# Nanobody mutations against a bacterial GIY-YIG domain-containing protein

The target is a bacterial GIY-YIG domain-containing protein: MTQRNDPQSWYVYILQCSDRSLYTGIAKDLEKRVAQHNSGTGAKYTRGRTPVELVFVEGMRCHGDALRRECQIKRMSLAQKRKIIEAATF

The starting nanobody, numbered sequentially along its chain, is: EVQLVESGGGLVQPGGSLTLSCAASGSTRRIRVMAWYRQAPGKKRELVAGIYGRAIIVYMDSVKGRFTISRDNAKNSVYLQMNSLRAEDTAVYYCAALVILGGIQYYWGQGTLVTVSS

Backbone model:
């Protein structure tokens, strides 16, 4: 019997930092994680680059899928990251 | 190249409800996010609710269960249904759109005032 995961249980996200660089992460609670980044308690990379803005979100079925997707995105160039953001049609 | 027009703000009693609307025009096919922010006097602008891509919705904790963001793509519009309003919800509410047009750019509406007071 295939067990279903909550499709909203993990997220992969991209932030645009104050220097316009892009930061990739995963989280279960996006708003809380973004607030942590903006308060300087998020990650070393973003600590000196606040404020950050959430620019991309992708839902994952489980933590392992989120980690794999995060890794894929981190290997992307800036141009490739912009393309996935553009492809996430509204 | 994107214009956003908010409406629906006003004066309301605690416990009351309002619906905010935001209509987008211009390069709307390039929109990837639409969101509501608010700014109270003396405070930083903060995210209230946002729709990211096709279906991901984010809410700030203090509004979960009380506010609902929705959209009507045929009208290029998003809405914020605000229920069980409290004095701390008093703020100017801004519609924002993330647009991909040579780069990542947020566009902002003019703001609509919501006052929650007896």
């Amino acid at each position: 019997m295939t067990q279903r995961n909550d499709p909203q249980s993990w997220y992969v996200y991209i932030l645009q930092c104050s220097d316009r660089s892009l930061y990739t992460g995963i989280a279960k609670d996006l708003e809380k994680r973004v607030a942590q980044h903006n308060s300087g308690t998020g990650a070393k990379y973003t600590r000196g680059r606040t404020p950050v803005e959430l620019v991309f979100v992708e839902g994952m079925r489980c933590h392992g899928d989120a980690l794999r997707r995060e890794c894929q995105i981190k290997r992307m160039s800036l141009a490739q990251k912009r393309k996935i953001i553009e492809a996430a049609t509204f | 190249e994107v214009q956003l027009v908010e409406s629906g703000g006003g004066l309301v009693q605690p416990g009351g409800s309002l619906t905010l609307s935001c209509a987008a025009s211009g390069s709307t096919r390039r929109i990837r996010v639409m969101a509501w922010y608010r700014q109270a006097p003396g405070k930083k602008r903060e995210l209230v609710a946002g729709i990211y891509g096709r279906a991901i919705i984010v809410y700030m904790d203090s509004v979960k269960g009380r506010f609902t963001i929705s959209r009507d793509n045929a009208k290029n519009s998003v809405y914020l249904q605000m229920n069980s309003l409290r004095a701390e919800d008093t703020a100017v509410y801004y519609c924002a759109a993330l647009v991909i047009l040579g780069g990542i750019q947020y566009y902002w509406g003019q703001g609509t005032l919501v006052t929650v007071s007896s």

Nothing here is measured; structures and outcomes alike are computed predictions.

## Round 1: Val33Lys

Problem: Binder Val33, in CDR1, lightly brushes target Val55 and Phe90. Is Val33Lys tolerated without loss of predicted affinity?

Solution: No, predicted affinity falls sharply, and the starting design remains the incumbent. No reliable binding pose emerges, probably because a long, charged side chain suits these nonpolar neighbors poorly.

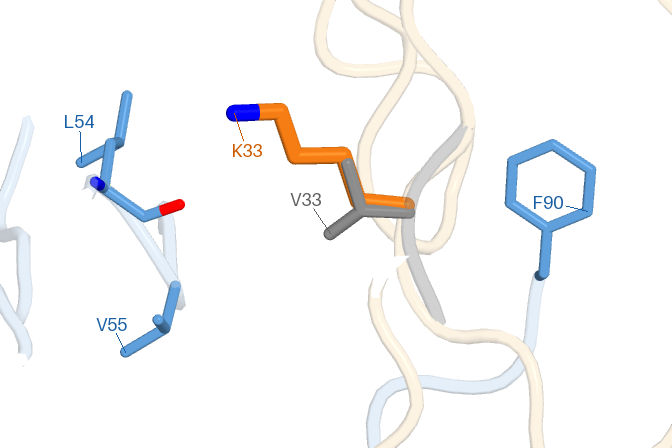
Val33Lys overlaid on the incumbent's pose near target Leu54, Val55 and Phe90, with the old side chain gray, the new one orange and target residues blue. Dashes in these pictures mark polar contacts in a single prediction; the text counts only contacts that most of the models share.

## Round 2: Ile104Asn

Problem: Binder Ile104, in CDR3, rests against target Gln16, Leu22, Val55 and Arg82, and makes a backbone hydrogen bond to Arg20. Rank Ile104Asn against the incumbent: which is predicted to bind more strongly?

Solution: The incumbent is. The variant cannot be placed with confidence, and polar asparagine likely substitutes poorly for isoleucine's broad hydrophobic contact.

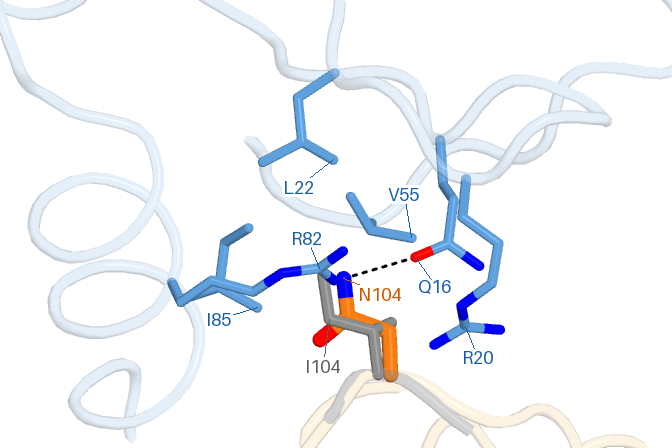
Ile104Asn with target Gln16, Arg20, Leu22, Val55, Arg82 and Ile85.

## Round 3: Tyr52Phe

Problem: Binder Tyr52, in CDR2, lies against target Leu54 and Val57. Does Tyr52Phe show enhanced predicted affinity over the incumbent?

Solution: Yes, predicted affinity is enhanced, and the mutation is kept. Phenylalanine retains both contacts, suggesting that this nonpolar patch prefers a ring without the hydroxyl. Among other shifts, binder Arg71 gains a hydrogen bond to the target's Phe90 backbone, while binder Arg30 loses its salt bridge to target Glu86.

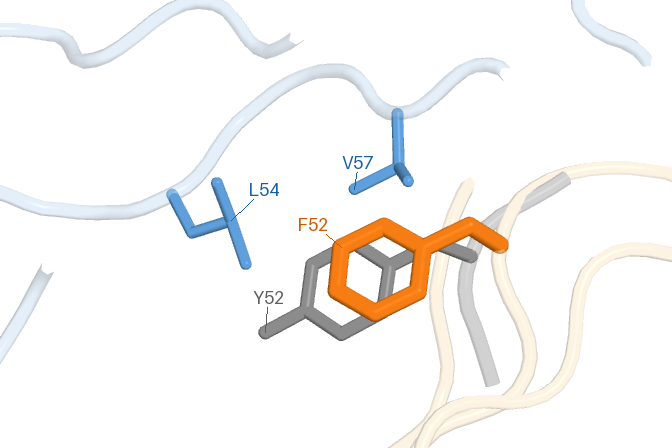
Tyr52Phe with target Leu54 and Val57.

## Round 4: Ile31Leu

Problem: Binder Ile31, in CDR1, contacts target Phe90. What is the expected binding outcome of Ile31Leu?

Solution: Greatly diminished binding is expected, with no dependable pose. The two residues share size and hydrophobicity, so the position of the branch probably matters, either for fitting the ring or for shaping the loop.

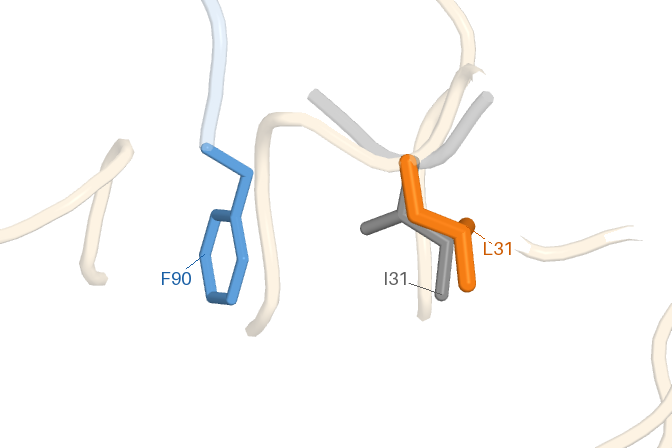
Ile31Leu overlaid on the incumbent's pose near target Phe90.

## Round 5: Ala55Ser

Problem: Binder Ala55, in CDR2, has no consistent target contact. Is Ala55Ser tolerated without loss of predicted affinity?

Solution: Yes, and predicted affinity even improves, so serine joins the incumbent. It only grazes target Arg4, too little to explain the gain.

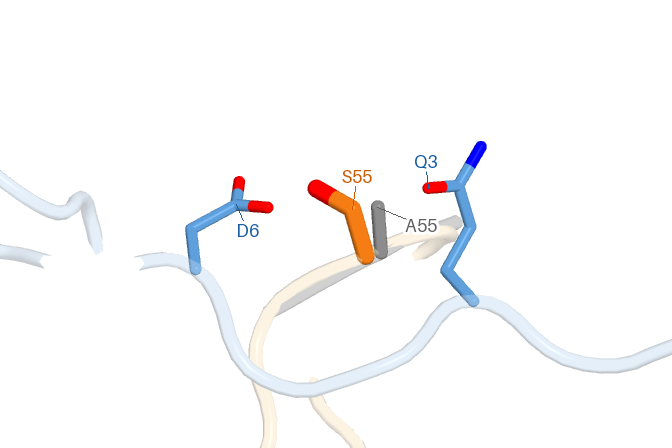
Ala55Ser with target Gln3 and Asp6.

## Round 6: Gly53Val

Problem: Binder Gly53, in CDR2, skims target Ala88, Thr89 and Phe90. Which is predicted to bind more strongly, Gly53Val or the incumbent?

Solution: The incumbent, by a wide margin. Valine presses against target Ala88, while binder Arg32 leaves target Thr89 and bonds to the Ala88 backbone. Despite the new contacts, a branched side chain may crowd this spot or strain the loop.

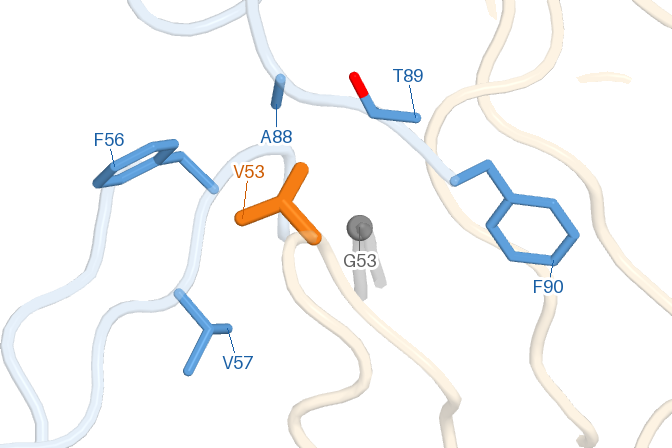
Gly53Val with target Phe56, Val57, Ala88, Thr89 and Phe90.

## Round 7: Arg32Ile

Problem: Binder Arg32, in CDR1, lies along target Glu86 and Thr89 and hydrogen-bonds to the Glu86 backbone. Does Arg32Ile enhance predicted affinity?

Solution: No, predicted affinity is greatly diminished, and the pose is uncertain. Isoleucine lacks arginine's reach and side-chain hydrogen-bond donors, which this site probably needs.

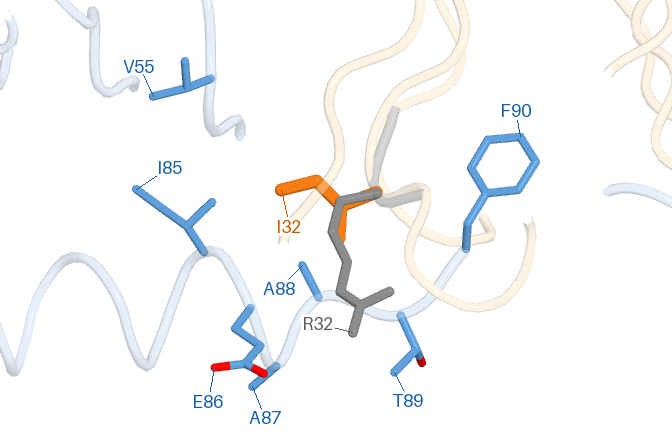
Arg32Ile overlaid on the incumbent's pose near target Val55 and Ile85 through Phe90.

## Round 8: Gln105Thr

Problem: Binder Gln105, in CDR3, makes no lasting contact with the target. What is the expected binding outcome of Gln105Thr?

Solution: Binding is expected to stay about the same, and the incumbent keeps glutamine. Threonine just reaches target Arg20, so neither side chain seems to contribute much.

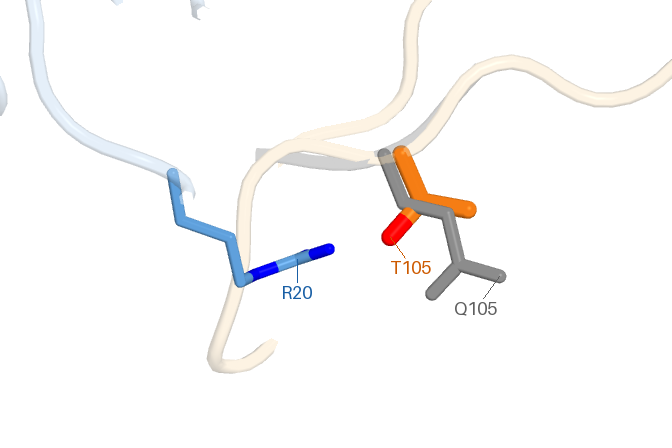
Gln105Thr with target Arg20.

## Round 9: Val33Ala

Problem: Binder Val33 sits in light contact with target Val55 and Phe90. Is Val33Ala tolerated without loss of predicted affinity?

Solution: Yes, with predicted affinity essentially unchanged, so the incumbent stands. Alanine still brushes target Phe90, suggesting that a smaller nonpolar side chain suffices.

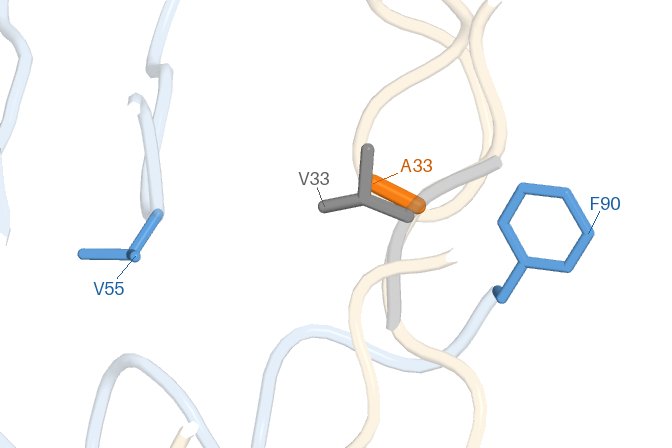
Val33Ala with target Val55 and Phe90.

## Round 10: Ile56Asn

Problem: Binder Ile56, in CDR2, leans on target Val57. Rank Ile56Asn against the incumbent: which is predicted to bind more strongly?

Solution: The incumbent is predicted to be far stronger. The variant finds no convincing pose, plausibly because an amide is costly to bury against valine, whose side chain offers no hydrogen bond.

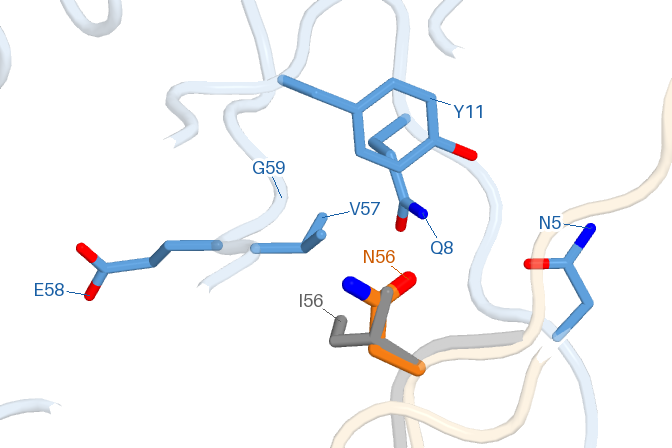
Ile56Asn overlaid on the incumbent's pose near target Tyr11, Val57, Glu58 and Gly59.

## Round 11: Ile51Arg

Problem: Binder Ile51, in CDR2, sits against target Phe90. Does Ile51Arg show enhanced predicted affinity?

Solution: No, predicted affinity drops steeply. Arginine still contacts target Phe90, so the penalty may come from fitting extra length and a charge into a hydrophobic site.

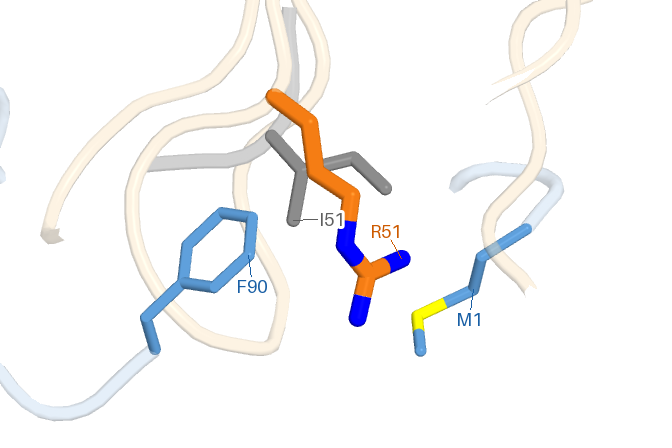
Ile51Arg with target Met1 and Phe90.

## Round 12: Tyr59Thr

Problem: Binder Tyr59, in CDR2, has no regular partner on the target. What is the expected binding outcome of Tyr59Thr?

Solution: Improved binding is expected, and this variant becomes the incumbent. Threonine hardly meets target Glu31, but binder Phe52 gains contact with target Val55, binder Ile56 reaches target Glu58, and binder Ile57 forms a backbone hydrogen bond to target Arg4. Binder Glu46 also no longer sits near the like-charged target Glu31. The benefit is probably indirect, through a resettling of CDR2.

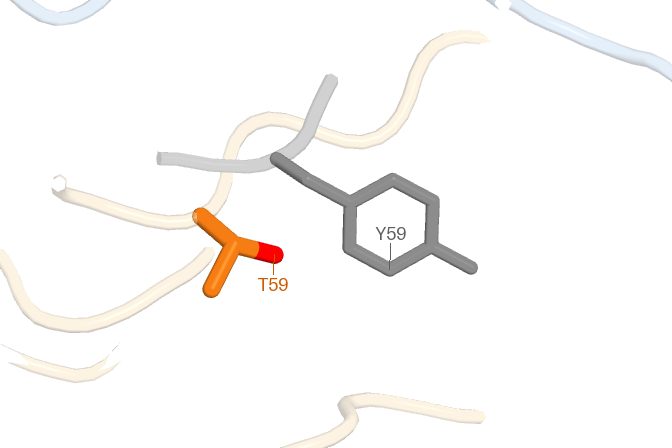
Tyr59Thr, with no target residue near enough to draw.

## Round 13: Val33Ser

Problem: Binder Val33 still grazes target Val55 and Phe90. Is Val33Ser tolerated without loss of predicted affinity?

Solution: No, predicted affinity falls. Serine keeps a faint contact with target Phe90, but binder Arg32 and Phe52 lose target Thr89 and Val55, respectively. Since alanine is tolerated, polarity is a likelier cause than small size.

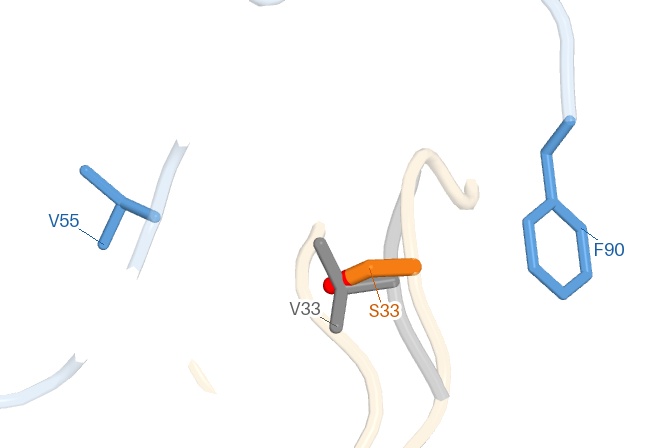
Val33Ser with target Val55 and Phe90.

## Round 14: Phe52Ile

Problem: Binder Phe52 now covers target Leu54, Val55 and Val57. Which is predicted to bind more strongly, Phe52Ile or the incumbent?

Solution: The incumbent, by far, and the variant's placement is unresolved. Hydrophobicity alone seems insufficient: a flat ring probably spans this target strand as a shorter, branched chain cannot.

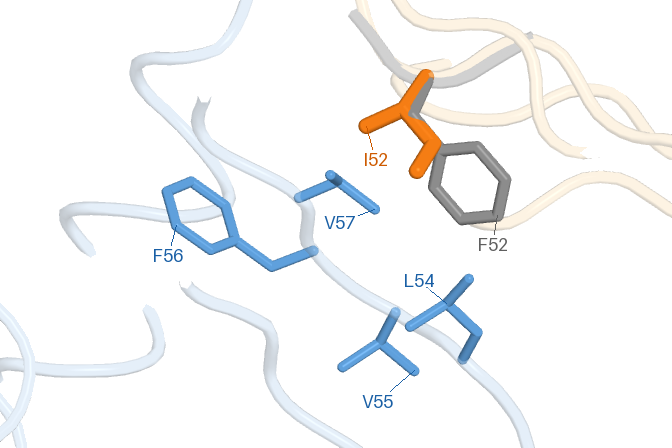
Phe52Ile overlaid on the incumbent's pose near target Leu54 through Val57.

## Round 15: Val58Tyr

Problem: Binder Val58, in CDR2, touches Glu31 on a target helix. Does Val58Tyr enhance predicted affinity?

Solution: No, predicted affinity is much diminished, and no trustworthy pose appears. Tyrosine is probably too bulky for the space beside the helix.

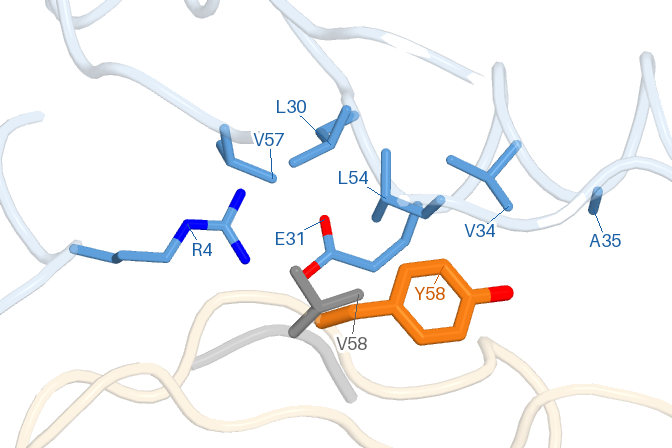
Val58Tyr overlaid on the incumbent's pose near target Leu30, Glu31, Val34 and Ala35.

## Round 16: Ile104Gln

Problem: Binder Ile104 now contacts target Gln16, Leu22, Val55, Arg82 and Ile85, alongside its backbone bond to Arg20. What is the expected binding outcome of Ile104Gln?

Solution: Diminished binding is expected. Glutamine keeps the backbone bond and the contact with target Ile85, and hydrogen-bonds to Gln16, but gives up Leu22, Val55 and Arg82. The new bond apparently cannot repay the lost packing, consistent with the asparagine result.

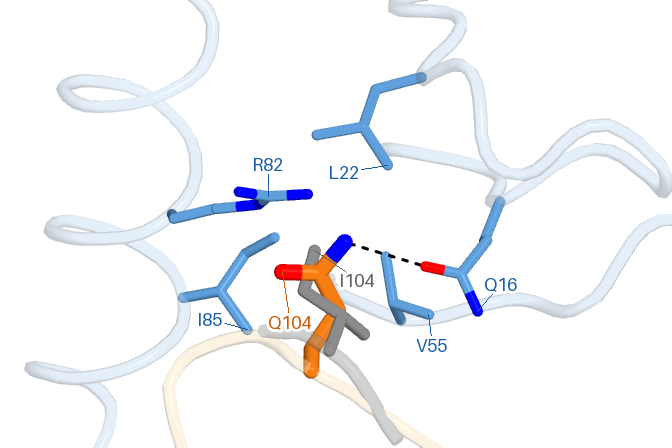
Ile104Gln with target Gln16, Leu22, Val55, Arg82 and Ile85.

## Round 17: Ser55Tyr

Problem: Binder Ser55 has no persistent target contact in the incumbent. Is Ser55Tyr tolerated without loss of predicted affinity?

Solution: No, the predicted loss is large, and the pose becomes unreliable. The contacts do not explain this, though a large ring might disturb the loop.

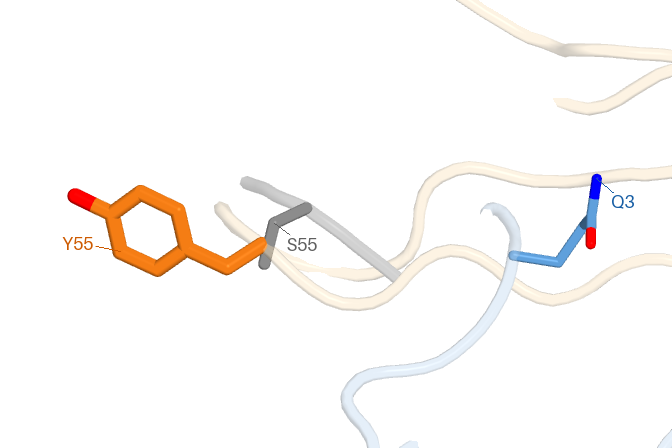
Ser55Tyr with target Gln3.

## Round 18: Met34Phe

Problem: Binder Met34, in CDR1, nestles against target Phe90. Rank Met34Phe against the incumbent: which is predicted to bind more strongly?

Solution: The incumbent is predicted to be much stronger. The new ring still meets target Phe90, but contacts shift elsewhere, and binder Ile57 loses its bond to target Arg4. Flexible methionine may fit where a rigid ring displaces its neighbors.

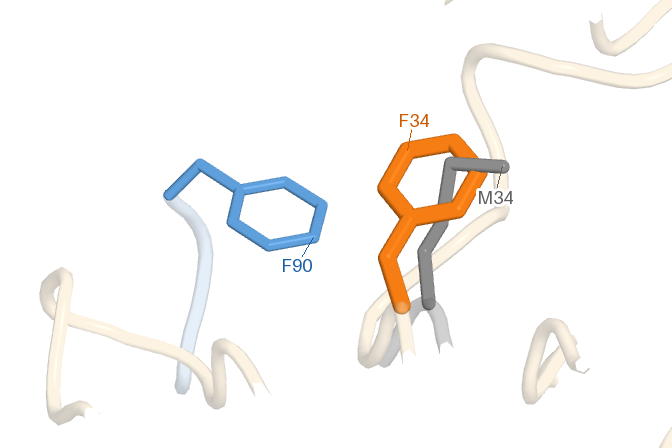
Met34Phe with target Phe90.

## Round 19: Ile57Tyr

Problem: Binder Ile57, in CDR2, makes a backbone hydrogen bond to target Arg4. Does Ile57Tyr show enhanced predicted affinity?

Solution: No, predicted affinity is sharply diminished, with no well-defined pose. Tyrosine could in principle make the same backbone bond, so its bulk may be the difficulty.

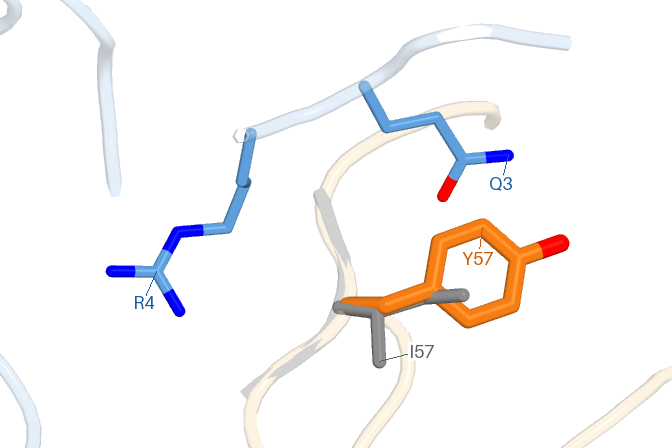
Ile57Tyr overlaid on the incumbent's pose near target Gln3 and Arg4.

## The final design and what the target wants

The best design carries Tyr52Phe, Ala55Ser and Tyr59Thr, and is predicted to bind far better than the start, with a confidently modelled interface.

Its sequence is: EVQLVESGGGLVQPGGSLTLSCAASGSTRRIRVMAWYRQAPGKKRELVAGIFGRSIIVTMDSVKGRFTISRDNAKNSVYLQMNSLRAEDTAVYYCAALVILGGIQYYWGQGTLVTVSS

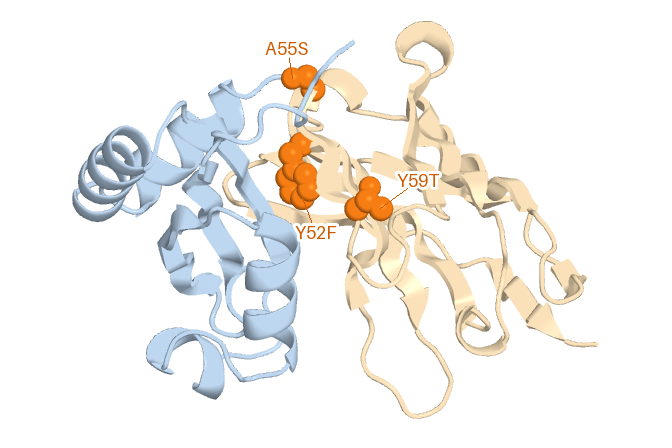
The final complex, with the target pale blue, the binder pale orange and the side chains from Tyr52Phe, Ala55Ser and Tyr59Thr as orange spheres.

The predictions favor closely fitted hydrophobic contacts in three places. Target Phe90 is surrounded by binder Ile31, Met34, Ile51 and Arg71, where even a conservative mutation can be costly. The target strand from Leu54 to Glu58 is best served by phenylalanine at binder position 52 and a nonpolar residue such as isoleucine at 56. The target patch around Leu22, Val55 and Ile85 prefers binder Ile104 to either amide.

Polar contacts complete the modelled interface. Binder Arg32, Arg54, Arg71 and Tyr106 hydrogen-bond to the target backbone, and binder Arg45 and Lys64 form salt bridges with target Glu53 and Glu31, respectively. Only Arg32 is tested, and the predictions strongly favor it over isoleucine.

Elsewhere on the binder, they favor compact residues: valine or alanine at 33, glycine at 53, serine at 55, valine at 58 and threonine at 59. They disfavor polarity at 33, 56 and 104, charge at 33 and 51, added bulk at 53, and aromatic rings at 34, 55, 57 and 58.